Researcher: What surface does this 89-residue minibinder cover on its target, a TetR/AcrR family transcriptional regulator from Propionibacteriales?

The target sequence is: MTPARRRWNRPPLSKDAIVSASLELVDAEGLGALTMRRVADELDVAPMSLYRHVKDRQALLVGMLDAVALAVRPVPRGSSPRGEIGEILRSLHDTFRTHPWVIGVLANDGLASEHIMPLIDQALGCLLRAGLPEKEAARGWGILFHHLVGETLFTHRTGPTYAQTLIRSMDLTQMPSLARLAQSEPRPHSDAVEDSLDLLLDCVLPHEGERPPRGI

The starting binder is: SLKIPEEEIKGTGKSAEEYLRKLAEKLRKQVEKEYEKRAKTSGLSPKTLKDQLEDEALDMIMQQLDKVKDQLGDKYEEIKKDVFKIIEN

Modeller: It covers a largely helical patch where the target's M48 and Y51 offer hydrophobic surface, R37 a positive charge, and G32, M36 and R57 backbone groups for hydrogen bonding. The binder meets these with helices 2 and 3. All structures and binding outcomes here are computed estimates, and none has been measured. Each step mutates the template, meaning the best binder so far.

Researcher: What does T48D/F84I do?

Modeller: The predicted effect is strongly negative. In the template, T48 on helix 2 grazes target G32 and T35, while F84 on helix 3 rests against target M48 and Y51. The variant cannot be placed reliably. Losing the aromatic ring is a plausible cause, but the two mutations are not separated.

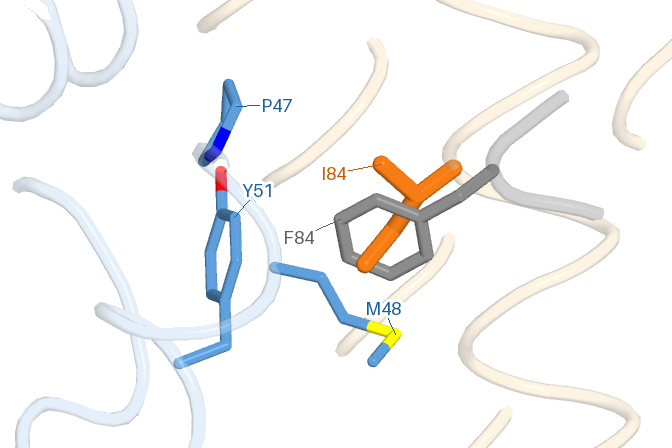
F84I is shown by target P47, M48 and Y51, with the old side chain gray, the new one orange and target residues blue. Each close-up shows one of several predicted models, with close polar atoms joined by dashes; the description keeps to bonds found in a majority of the models.

Researcher: And E54P, in helix 2?

Modeller: It is expected to hurt badly. The glutamate forms a salt bridge with target R37, whereas proline leaves no dependable binding arrangement. Proline lacks the backbone hydrogen a helix needs, so it may distort this central stretch as well as removing a charge.

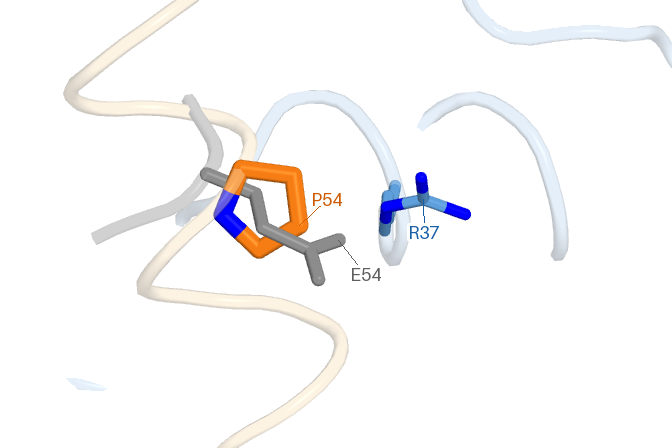
E54P appears beside target R37.

Researcher: How about D55R/M62Q on the same helix?

Modeller: That variant is far less likely to bind, by the model. Binder D55 lies against target T35 and M36 and hydrogen-bonds to the M36 backbone, while binder M62 touches target Y51. No trustworthy complex emerges afterwards. A long positive side chain near target R37 could be responsible, as could a more polar neighbour for Y51.

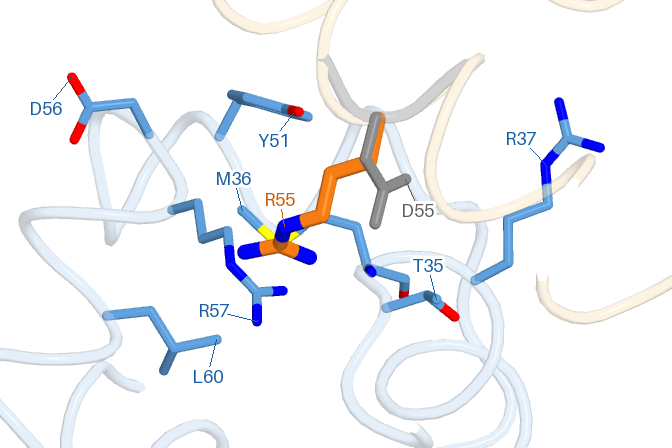
D55R is overlaid on the template's pose near target T35, M36 and R37.

Researcher: What happens with F84M alone?

Modeller: It gives a much poorer predicted binder, with no convincing placement on the target. Methionine is hydrophobic too, which suggests that target M48 and Y51 need the flat, rigid ring of phenylalanine.

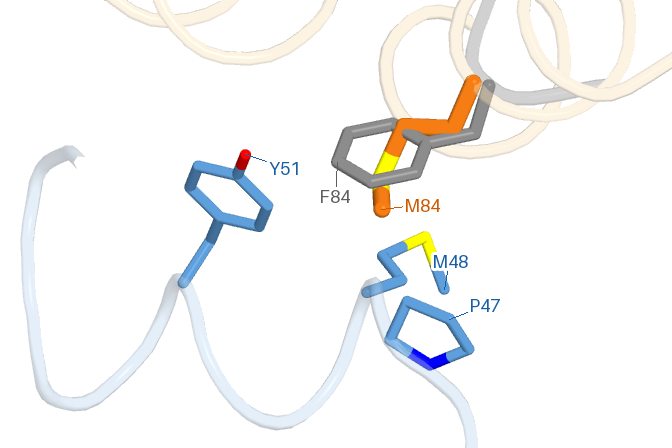
F84M is laid onto the template's pose by target P47, M48 and Y51.

Researcher: What about K80M, in helix 3?

Modeller: This is expected to help, and it enters the template. Both side chains lie against target M48. Methionine probably suits that nonpolar partner better because it offers similar reach without a charge.

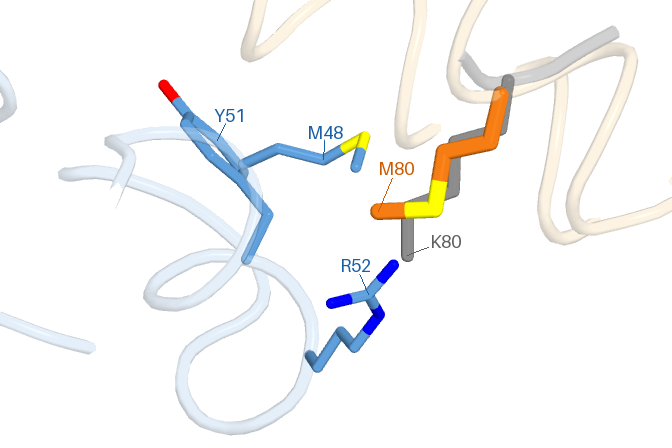
K80M is drawn with target M48, Y51 and R52.

Researcher: How does D59E in helix 2 fare?

Modeller: The predicted effect is neutral, so D59 stays. Aspartate hydrogen-bonds to target Y51 and the R57 backbone and touches D56. Glutamate loses the Y51 bond but keeps the backbone bond and rests against D56 and R57, which may compensate.

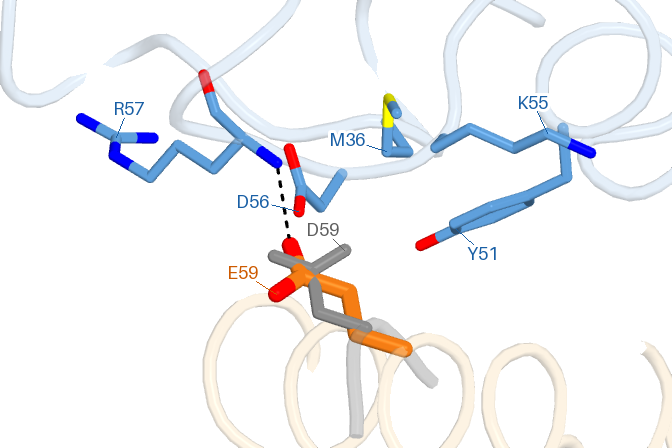
D59E sits among target Y51, D56 and R57.

Researcher: And the combination K47R/D59E?

Modeller: It is about as likely to bind, by the model, and neither mutation is kept. Binder K47 on helix 2 only brushes target R37, while arginine forms a salt bridge with target D41. Binder E59 again holds the target's R57 backbone, but sits near the like charge of D56. Gain and cost may cancel, or both may be small.

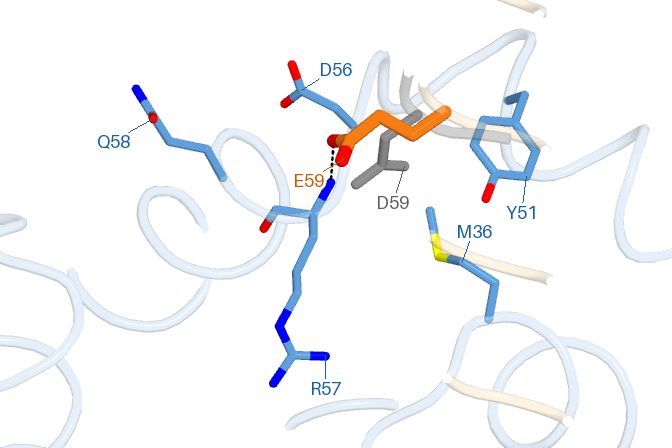
D59E is pictured with target Y51, D56, R57 and Q58.

Researcher: What does K47E do?

Modeller: Its predicted effect is positive, and it is carried forward. The lysine's glancing contact with target R37 disappears, and glutamate finds no lasting partner. Relief of charge repulsion is conceivable, but arginine here showed no net penalty in the previous step, so the contacts leave the gain unexplained.

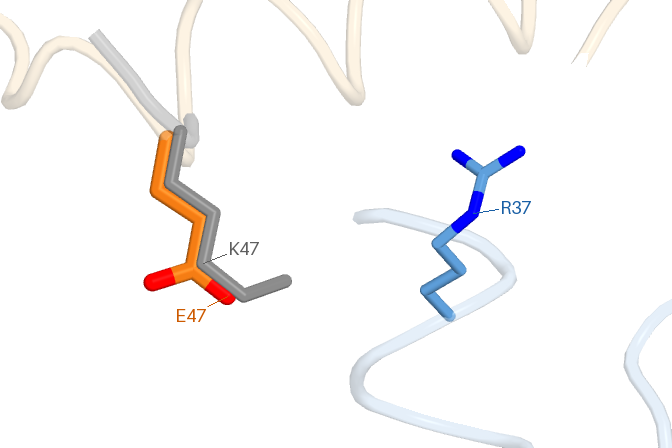
K47E is shown near target R37.

Researcher: What comes of D55E/F84L?

Modeller: The pair is expected to hurt greatly. The template has D55 bonded to the target's M36 backbone and F84 against target M48 and Y51, but the variant has no reliable docking geometry. Charge and hydrophobicity are preserved, so length or shape probably matters at one or both positions.

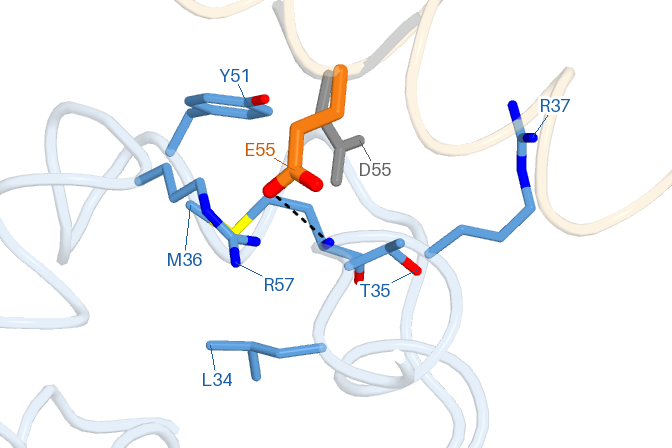
D55E appears with target T35, M36 and R37.

Researcher: And T48Y?

Modeller: That makes a poorer predicted binder, so threonine stays. Its light touch on target G32 and T35 gives way to tyrosine pressing on G32 and A33. A bulky ring may fit awkwardly against these small residues, despite the fuller contact.

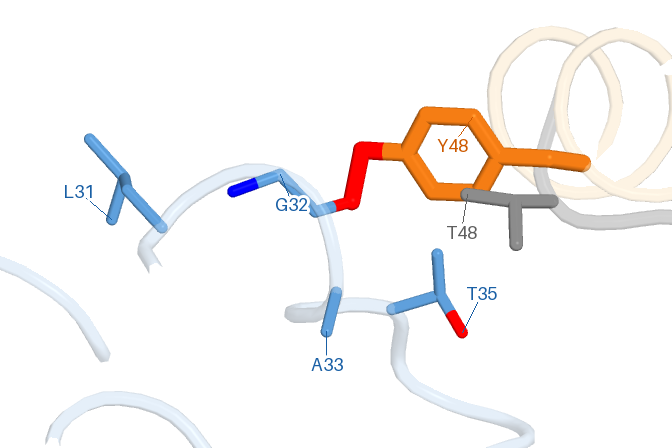
T48Y is drawn beside target G32, A33 and T35.

Researcher: What about G43S, in the loop before helix 2?

Modeller: Predicted binding is essentially unchanged, and the template keeps glycine. Neither residue makes sustained contact with the target.

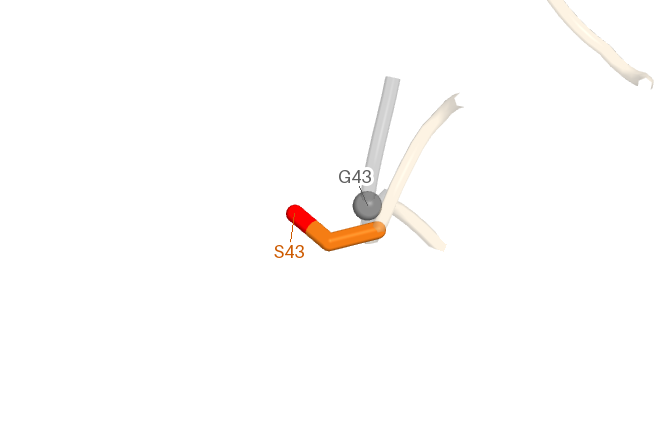
G43S is shown with no target residue close enough to draw.

Researcher: How does L58Y/Q71N, both in helix 2, turn out?

Modeller: It is a better predicted binder and becomes the template. Leucine touches target Y51, while tyrosine reaches P47 as well. Position 71 has no persistent target contact either way. Aromatic rings often sit well against proline, making L58Y the likelier contributor, though no variant isolates it. The gain comes despite binder E88 losing its salt bridge to target R37.

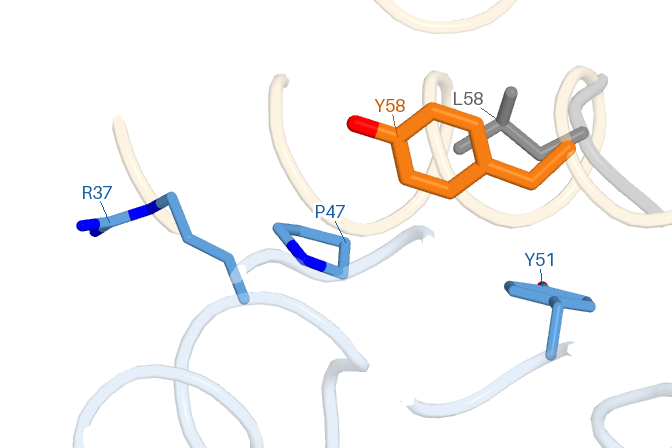
L58Y is pictured with target R37, P47 and Y51.

Researcher: And K81E, in helix 3?

Modeller: It is expected neither to help nor to hurt, and is not adopted. Both residues lean on target M48, perhaps through their carbon stems, which would make the terminal charge unimportant.

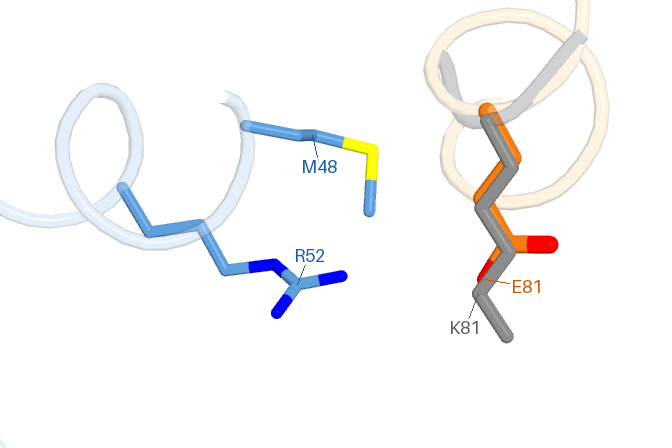
K81E sits by target M48 and R52.

Researcher: What does Q30K/A39K in helix 1 do?

Modeller: The predicted effect is negligible, leaving the template as it is. Neither position engages the target consistently, before or after.

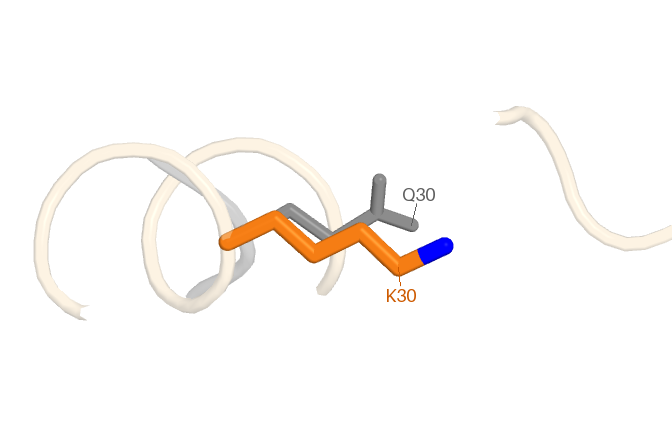
Q30K appears without any target residue in drawing range.

Researcher: How about D59I?

Modeller: By the model, it is much less likely to bind. Isoleucine still touches target D56, but loses the contact with Y51 and the hydrogen bonds to Y51 and the R57 backbone. Since glutamate keeps that backbone bond and is tolerated, an acceptor for it seems to be the main requirement.

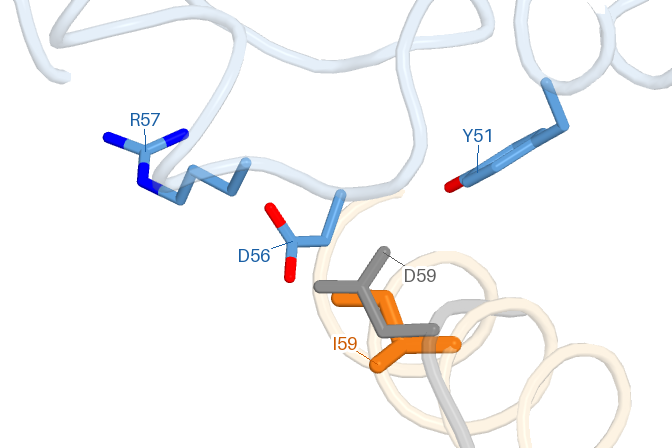
D59I is shown among target Y51, D56 and R57.

Researcher: What happens with Y58K?

Modeller: The predicted effect is negative, so tyrosine remains. Lysine still lies against target Y51 but gives up P47, and binder D59 loses its hydrogen bond to Y51. That bond is dispensable in D59E, so reduced ring packing looks the likelier explanation.

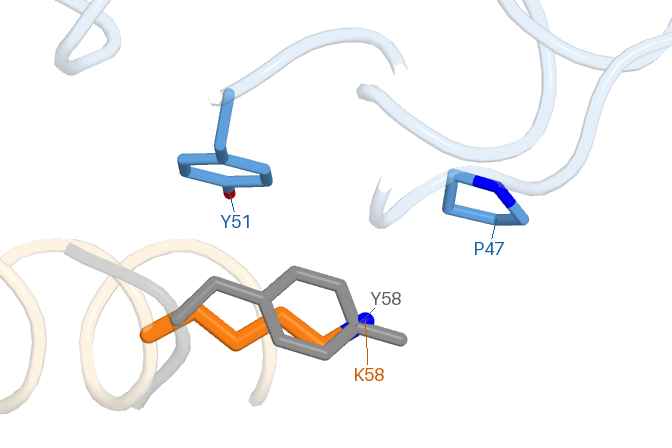
Y58K is drawn against target P47 and Y51.

Researcher: And Q52I, in helix 2?

Modeller: It is expected to hurt severely. Glutamine hydrogen-bonds to the backbone of target G32, whereas isoleucine merely skims T35. Its nonpolar side chain cannot replace that bond, which probably accounts for the loss.

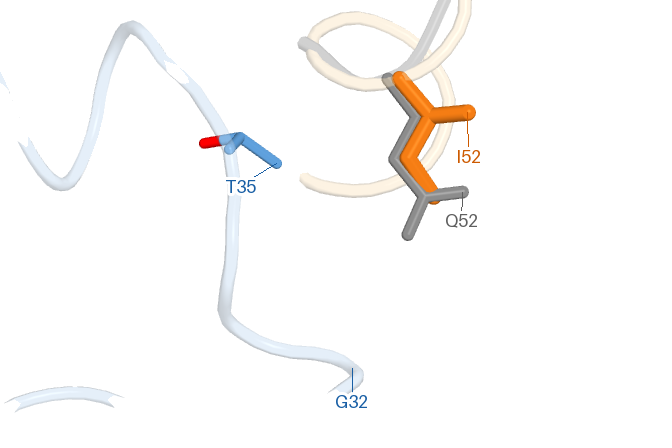
Q52I appears next to target G32 and T35.

Researcher: What does E54Q do?

Modeller: It gives a comparable predicted binder and is not kept. In this template, E54 no longer holds a steady contact with the target, and glutamine only grazes target R37. The charge appears dispensable here, consistent with proline acting through the helix backbone, although that step uses an earlier template.

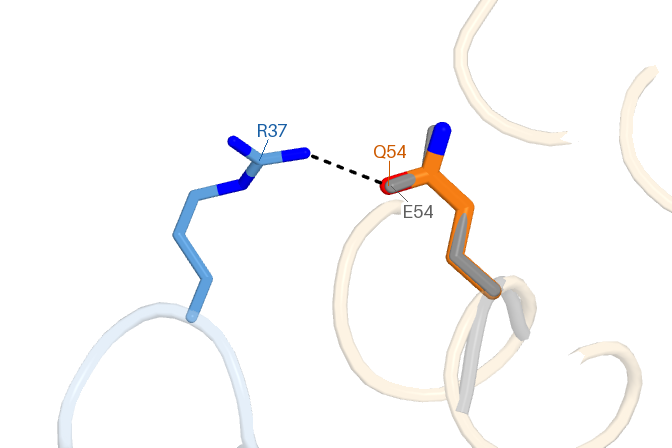
E54Q is pictured beside target R37.

Researcher: Which design is best overall?

Modeller: The one carrying K47E/L58Y/Q71N/K80M, which is far more likely to bind than the starting design, by the model. Its interface is confidently predicted and also includes salt bridges from binder D66 to target K55 and from binder E77 to target R52.

Its sequence is: SLKIPEEEIKGTGKSAEEYLRKLAEKLRKQVEKEYEKRAKTSGLSPETLKDQLEDEAYDMIMQQLDKVKDNLGDKYEEIMKDVFKIIEN

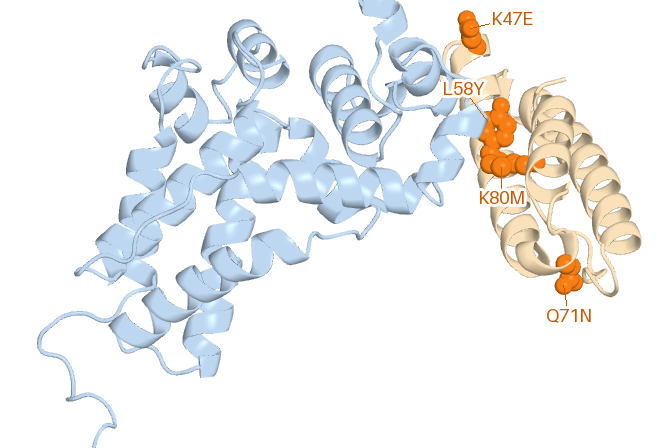
The whole final complex shows the target in pale blue, the binder in pale orange and side chains that differ from the start as orange spheres.

Researcher: So what does this target want from a binder?

Modeller: The predictions favor polar side chains on helix 2 that bond to the target's backbone: Q52 to G32, D55 to M36, and aspartate or glutamate at 59 to R57. Binder D51 pairs with target R37, though no step tests it. They also favor a hydrophobic cover over target P47, M48 and Y51, with aromatic rings at binder positions 58 and 84 and methionine at 80, alongside M62. Glutamate is preferred to lysine at 47, while positions 30, 39, 43 and 81 tolerate the mutations tried.

They disfavor proline within helix 2, isoleucine in place of the hydrogen-bonding residues at 52 and 59, a bulky ring at 48, and loss of the rings at 58 or 84. Replacing D55 also looks risky, although it changes only together with another residue.